Substitutions in a minibinder against a DUF6922 protein

The target is a DUF6922 domain-containing protein from the Patescibacteria group.

Target sequence: MSRQKSLPTKLPREFHRFFWDVEASQVNPSKLPYYVVNRLLDKGNLDAARWVLSSFPKETIVETFRKVKDFSPWNGVFWANYLEIPRKEVRCLDPSYLTMRRKLWQY

Starting binder sequence: MTLLERQKKASYEFLDELIEEYPKNKKIQKESKLLMKAFAKVDDESFNSFFVALMFVKDPVKAGKMTEEQIVSHLKAVAEAVELDMGHKKANQ

Modelled complex:
């Protein structure tokens, strides 16, 4: 059964470097769960991925992929398979978005 | 040694370990070898994502917490992610 615990309220200091655009000590994962999950699974390291999977309910992680477009498509593919998310529900794998993203990435 | 060089080394070492530890599982043999080949083609900017995806299961595998079928499934998922990246870049050439 999934654990019944509250979301983390602070980022571990070891992951602050992945939030280069903000004051990471002020990021509250319980208030910004999709933002934190998106950043750590898309830009973080192995320890960050492990922390996300152990610290957030699976449903919250799944919902991040349903709502957030700004994932690399390959992260979308891998995590959809791992979390058993139907591909059609993963926003970053939307065909029109994939086409647009590849063009922007090249610039 | 750079971070990228360390990530590549660790990835190939883990895939080699899978090949050595599962000598009779033809699917693990095939998928591990295919993934080594695929990782050689991944550009440096994308490599971290595939390193994380592959190595996410290293500890569970070593601890005996994954069945051989689960290992195959994860190797295929990483390979598919690499193919998506390569197909995207090929379409832009």
């Amino acid at each position: 059964m999934s654990r019944q615990k509250s979301l983390p309220t602070k980022l571990p200091r070891e992951f602050h470097r992945f939030f280069w655009d903000v004051e990471a000590s002020q990021v509250n994962p319980s208030k910004l769960p999709y933002y934190v999950v998106n950043r750590l699974l898309d830009k973080g390291n192995l320890d960050a991925a492990r922390w996300v999977l152990s610290s957030f309910p699976k449903e919250t992680i799944v919902e991040t992929f349903r709502k957030v477009k700004d994932f690399s498509p390959w992260n979308g593919v891998f995590w959809a398979n791992y979390l058993e998310i139907p591909r059609k529900e993963v926003r970053c794998l939307d065909p029109s978005y994939l086409t647009m993203r590849r063009k922007l990435w090249q610039y | 040694m750079t971070l990228l060089e360390r990530q590549k080394k660790a990835s190939y070492e883990f895939l080699d370990e899978l090949i050595e530890e599962y000598p009779k599982n033809k699917k693990i043999q095939k998928e591990s070898k295919l993934l080594m080949k695929a990782f050689a083609k991944v550009d440096d900017e994308s490599f971290n994502s595939f390193f994380v995806a592959l190595m996410f299961v290293k500890d569970p595998v070593k601890a005996g917490k994954m069945t051989e079928e689960q290992i195959v499934s994860h190797l295929k998922a990483v390979a598919e992610a690499v193919e998506l990246d390569m197909g995207h870049k090929k379409a832009n050439q």

All structures and binding outcomes described here are computed predictions, not laboratory measurements.

The first variant carries E80F, in helix 4 of the binder, and its predicted binding is much weaker than that of the starting design. The glutamate lies against target V77 and forms a salt bridge with target R87. Phenylalanine touches both and also reaches target L104 and W105, but it has no charge to pair with the arginine. The extra nonpolar contact apparently cannot replace the salt bridge.

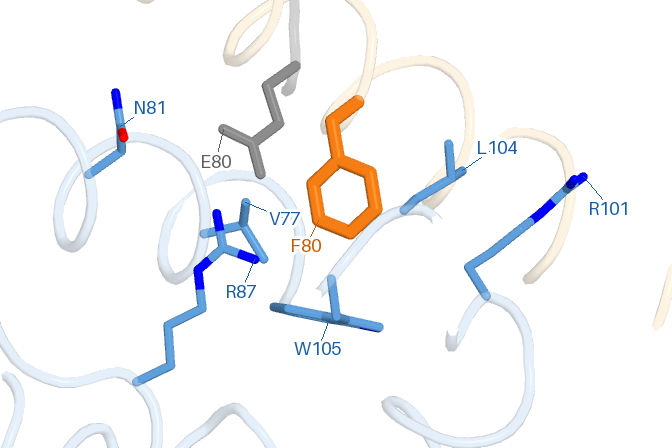
E80F, with the old side chain in gray, the new one in orange, and target residues including V77, R87, L104 and W105 in blue. Only one of the repeated predictions is pictured each time, with dashes for its possible hydrogen bonds; a bond that most other predictions lack is treated as absent in the text.

With A77L, also in helix 4, the modelled interface deteriorates relative to the start. Alanine rests on target N81, while leucine extends to target V77 and F78 as well. More contact brings no benefit here, perhaps because the helix sits too close to the target for a larger side chain.

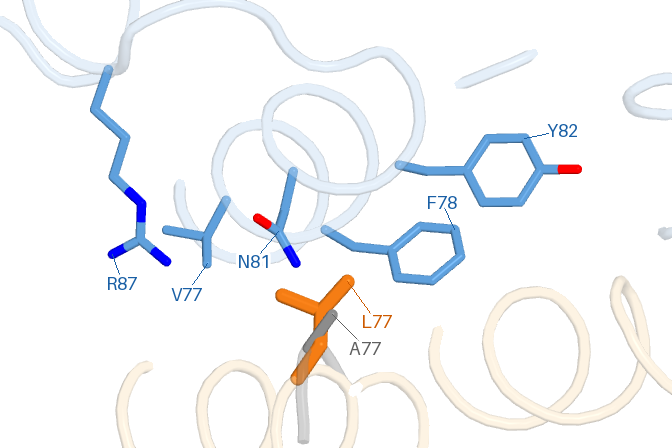
A77L beside target V77, F78 and N81.

H74N changes the preceding turn of that helix, and the modelled interface improves. Histidine has no stable contact with the target, whereas the asparagine amide forms a hydrogen bond to target N81. In binder helix 3, F56 and V57 now meet target F78, and the F56 backbone gains a hydrogen bond to target Y82. The new polar link may help seat both helices. H74N is carried forward, making this the best design so far.

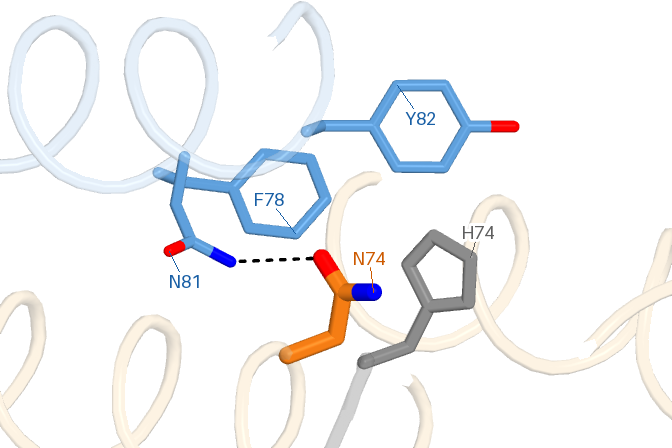
H74N with target F78, N81 and Y82.

Adding F51V, in helix 3, makes the modelled interaction much weaker. In the best design so far, the phenylalanine ring lies against target L46, which the shorter valine fails to hold. The backbone hydrogen bond from binder F56 to target Y82 also disappears, and binder L84 loses target W74 and V77. The ring probably both covers the leucine and supports the surrounding interface.

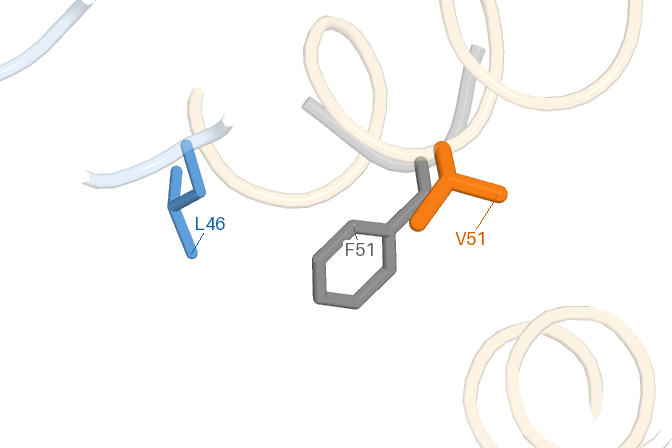
F51V near target L46.

E80D gives weaker predicted binding than the best design so far. Aspartate keeps the salt bridge with target R87 but, being a carbon shorter, no longer touches target V77. Binder L84 loses target W74 and V77, although binder H88 gains a hydrogen bond to target W105. Together with E80F, this suggests that the position needs both the charge and the reach of glutamate.

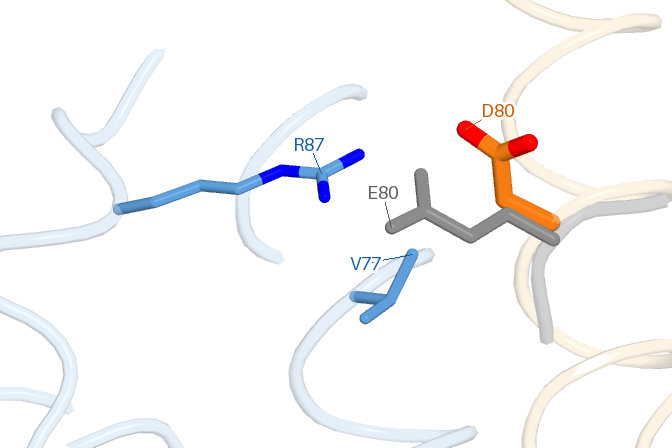
E80D alongside target V77 and R87.

P60I, in helix 3, leaves predicted binding about the same. Proline only grazes target Y82, and isoleucine makes fuller contact with it. Meanwhile binder F56 loses target L46, A49 and R50, so the gain and the losses may cancel. The substitution is not kept.

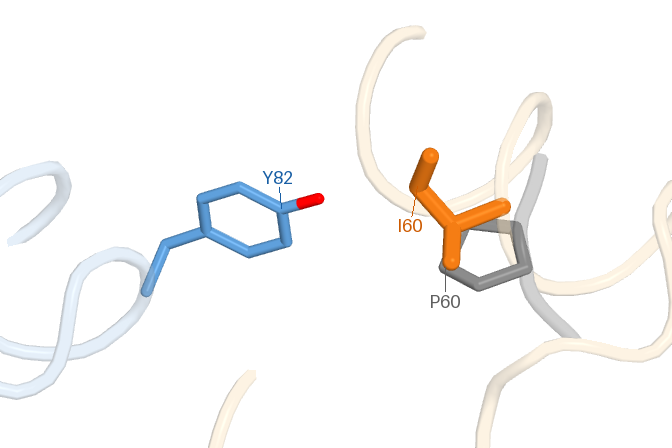
P60I next to target Y82.

With A91V, near the end of helix 4, the modelled interaction is essentially unchanged. Alanine and valine both sit against target W105, and the added methyl groups find no new partner. Alanine stays.

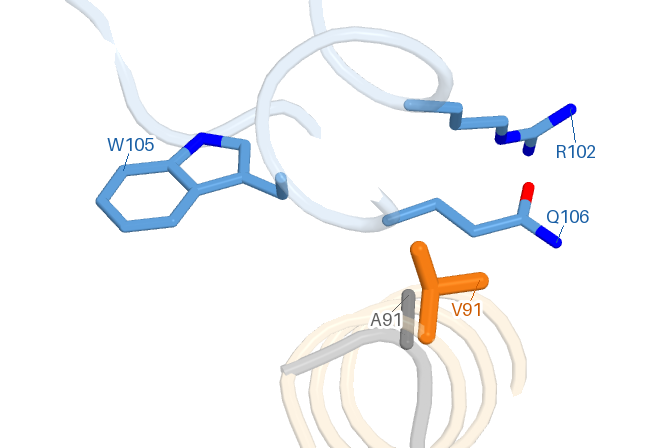
A91V with target R102, W105 and Q106.

A77L is now made in the design carrying H74N, and the modelled interface deteriorates sharply. Alanine here touches target F78 and N81, and leucine adds target V77. However, the hydrogen bonds from binder S73 to target N81 and from the binder F56 backbone to target Y82 are lost, as is the contact between binder V57 and target F78. Leucine is unfavorable in both backgrounds, plausibly because its bulk displaces neighbors from a close fit.

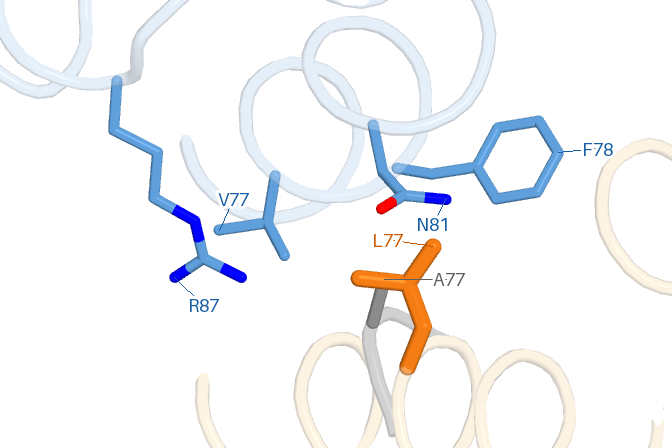
A77L among target V77, F78, N81 and R87.

For F50L, in helix 3, predicted binding is much weaker. Phenylalanine meets the indole ring of target W74, while leucine makes no lasting target contact. Being hydrophobic seems insufficient here without the reach and flat face of an aromatic ring.

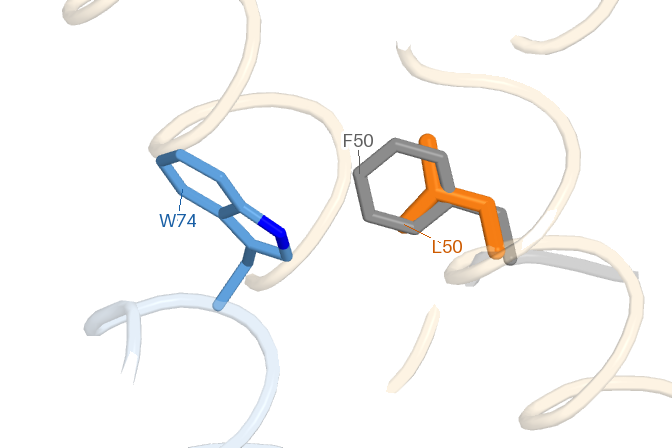
F50L beside target W74.

When the same position takes F50Y, the modelled interaction gets weaker. Tyrosine preserves the contact with target W74, but binder L84 comes away from target W74 and V77. The only chemical difference is a hydroxyl group, which may be awkward to accommodate beside the tryptophan. The binder keeps F50.

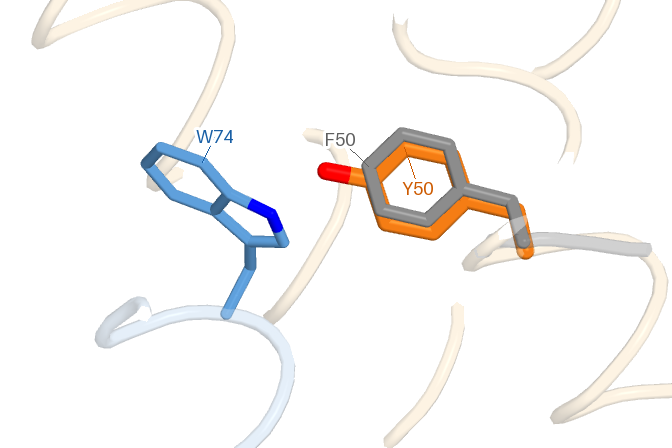
F50Y beside target W74.

H88Y, in helix 4, makes no appreciable difference to predicted binding. Histidine touches target W74 and W105. Tyrosine retains both, adds target P73 and R102, and forms a hydrogen bond to the backbone of target L98. The contacts do not explain why these additions bring no gain, and histidine is retained.

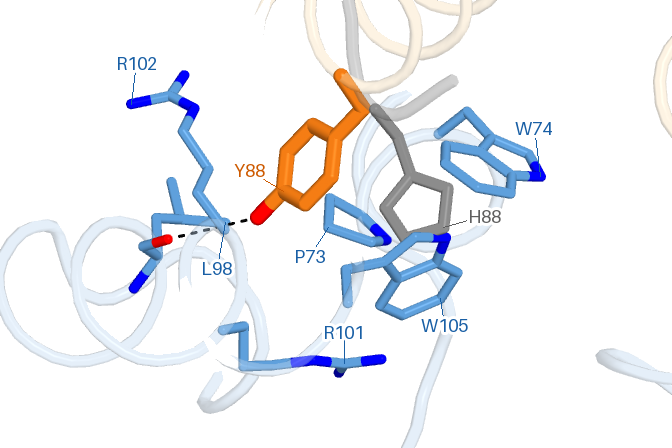
H88Y among target P73, W74, L98, R102 and W105.

With L84R, one turn earlier, the modelled interface deteriorates greatly. Leucine covers a nonpolar patch formed by target P73, W74 and V77. Arginine still reaches the proline and valine, but both it and binder H88 lose the tryptophan, and its positive charge lands close to target R87. Repulsion and poorer packing probably both contribute.

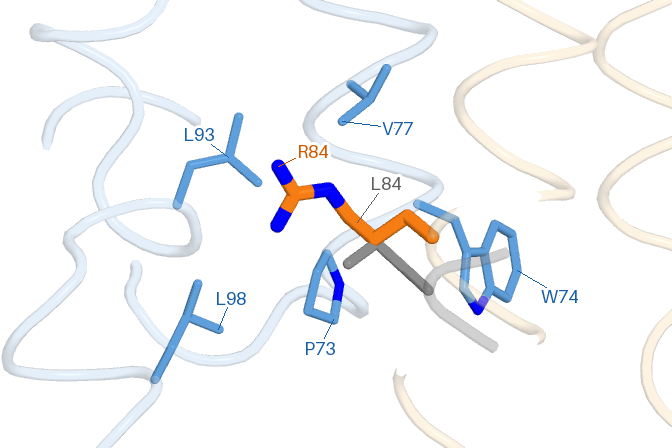
L84R with target P73, W74 and V77.

V52Q, in helix 3, leads to far weaker predicted binding. Valine fits against target N45 and L46, whereas glutamine holds only N45. Binder F51 also loses target L46, and hydrogen bonds vanish between binder N48 and the target G44 backbone and between the binder F56 backbone and target Y82. A longer, polar side chain appears to unsettle the hydrophobic cluster around the target leucine.

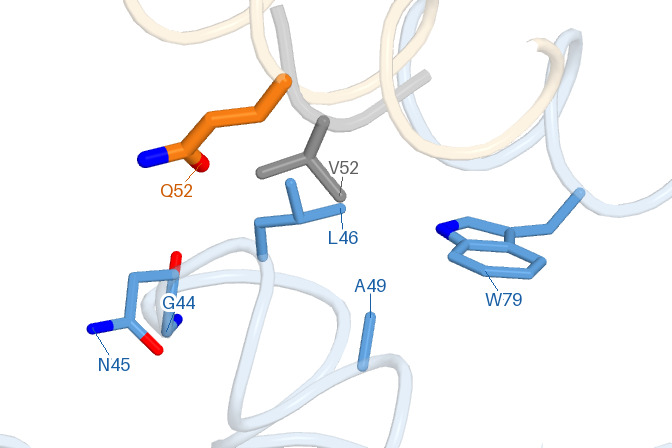
V52Q near target G44, N45 and L46.

After F56Y, the modelled interaction is about as strong as in the best design so far. This helix 3 phenylalanine occupies a largely hydrophobic site made of target L46, A49, R50, L53, F78, W79 and Y82. Tyrosine keeps most of that packing but loses target F78 and the backbone hydrogen bond to target Y82, while binder L84 loses target W74 and V77. The hydroxyl seems tolerated without being useful, and the substitution is not carried forward.

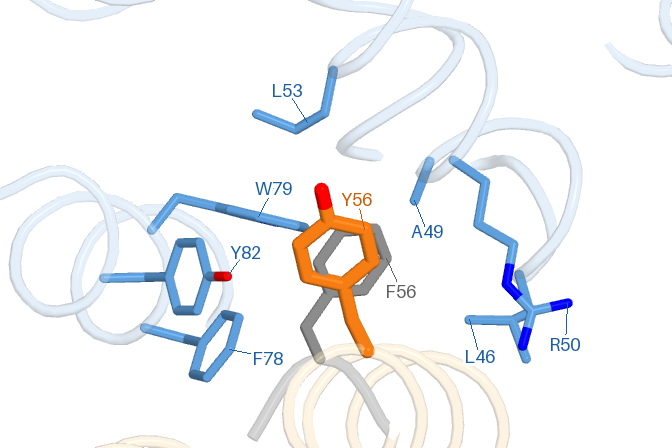
F56Y among target L46, A49, R50, L53, F78, W79 and Y82.

A91I has little effect on predicted binding. Isoleucine trades the alanine's contact with target W105 for target R102 and Q106, and binder L84 again loses target W74 and V77. The exchange appears roughly even, so the best design so far stands.

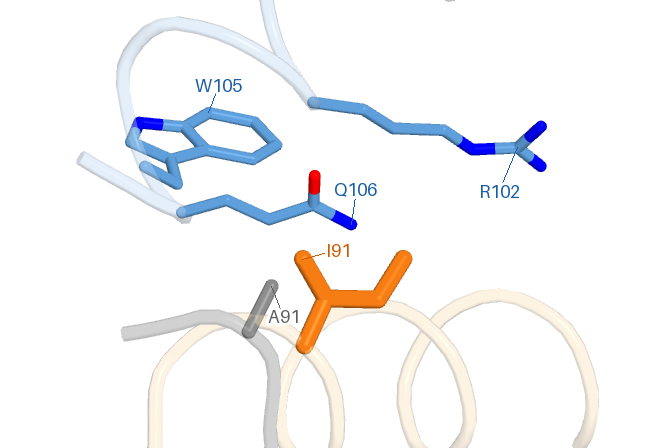
A91I near target R102, W105 and Q106.

With A91K, the modelled interface neither improves nor deteriorates noticeably. Lysine leaves target W105 and only brushes target R102 and Q106, with the same losses at binder L84. Small, branched and charged side chains all fare alike, suggesting that position 91 contributes little. It remains alanine.

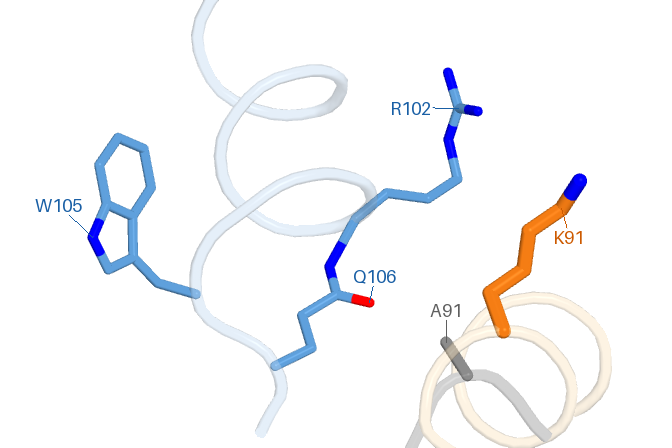
A91K alongside target R102, W105 and Q106.

F56I, in helix 3, makes predicted binding stronger. Like phenylalanine, isoleucine contacts target L46, A49, L53, F78, W79 and Y82, but it gives up target R50 and the backbone hydrogen bond to target Y82. The compact, branched side chain may fit the hydrophobic site more comfortably, though the contacts alone do not account for the gain. Binder L84 loses target W74 and V77 here too, so that loss is a poor guide to outcome. F56I joins H74N in the best design so far.

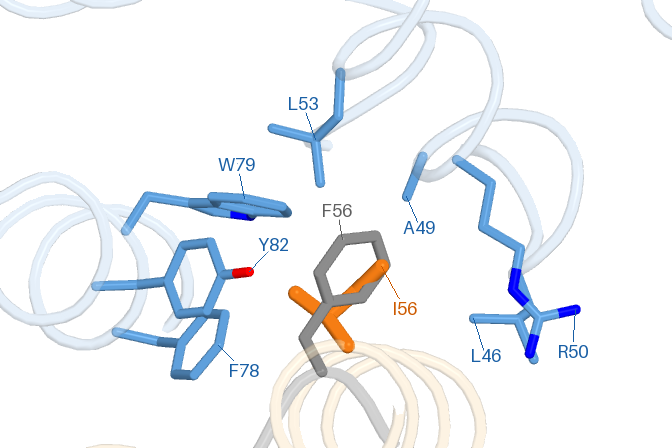
F56I among target L46, A49, L53, F78, W79 and Y82.

When V78F is added in helix 4 of that design, the modelled interaction gets weaker. Both the old and the new binder side chains lie against the target's own F78. Binder S49 gains target W74 and binder A81 gains target V77, while binder H88 loses target W74. The larger ring finds no new partner and may shift the helices into a less favorable arrangement. Valine is retained.

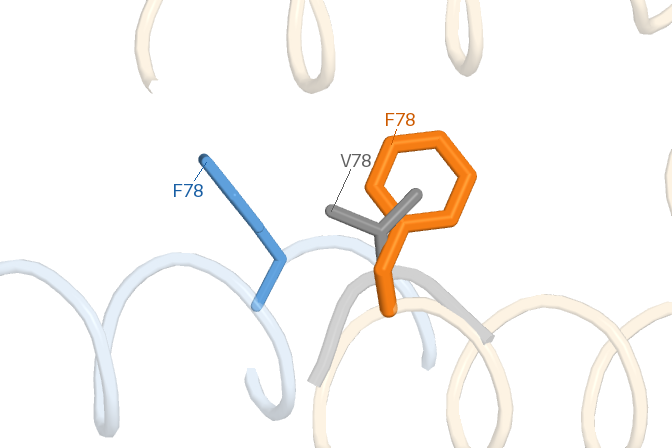
Binder substitution V78F beside target F78.

The best design overall carries H74N and F56I. Its predicted binding is much stronger than that of the starting design, and its interface is modelled with confidence.

Final binder sequence: MTLLERQKKASYEFLDELIEEYPKNKKIQKESKLLMKAFAKVDDESFNSFFVALMIVKDPVKAGKMTEEQIVSNLKAVAEAVELDMGHKKANQ

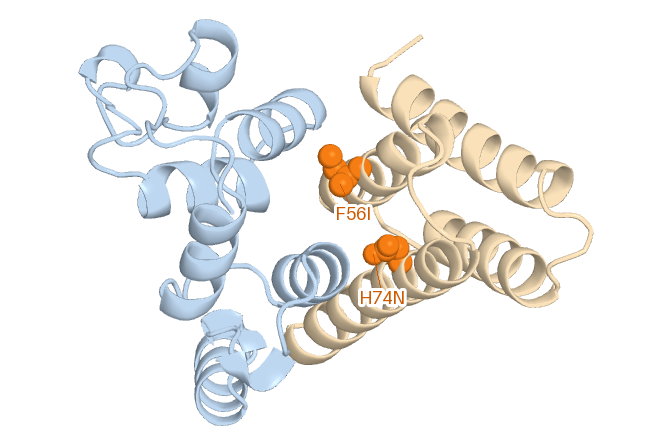
The whole final complex, with the target in pale blue, the binder in pale orange, and the substituted side chains N74 and I56 as orange spheres.

Against this target, the predictions favor closely fitted hydrophobic packing supported by specific polar contacts. On binder helix 3, they favor isoleucine at 56 for the site lined by target L46, A49, L53, F78, W79 and Y82, phenylalanine at 50 for target W74, and F51 and V52 to cover target L46. On helix 4, they favor asparagine at 74 to bond with target N81, glutamate at 80 to reach both target V77 and R87, leucine at 84 beside target P73, and the small side chains of A77 and V78. In the model, binder N48 also bonds to the target G44 backbone and binder D59 pairs with target R50, though no variant tests these positions.

The predictions disfavor added bulk at binder positions 77 and 78, loss of the ring at 50 or 51, a hydroxyl at 50, a long polar side chain at 52, an uncharged or shorter one at 80, and a positive charge at 84 near target R87. The substitutions tried at 60, 88 and 91 change little, even when they add contact. Predicted binding appears to depend more on matching size and chemistry at the central positions than on touching more of the target.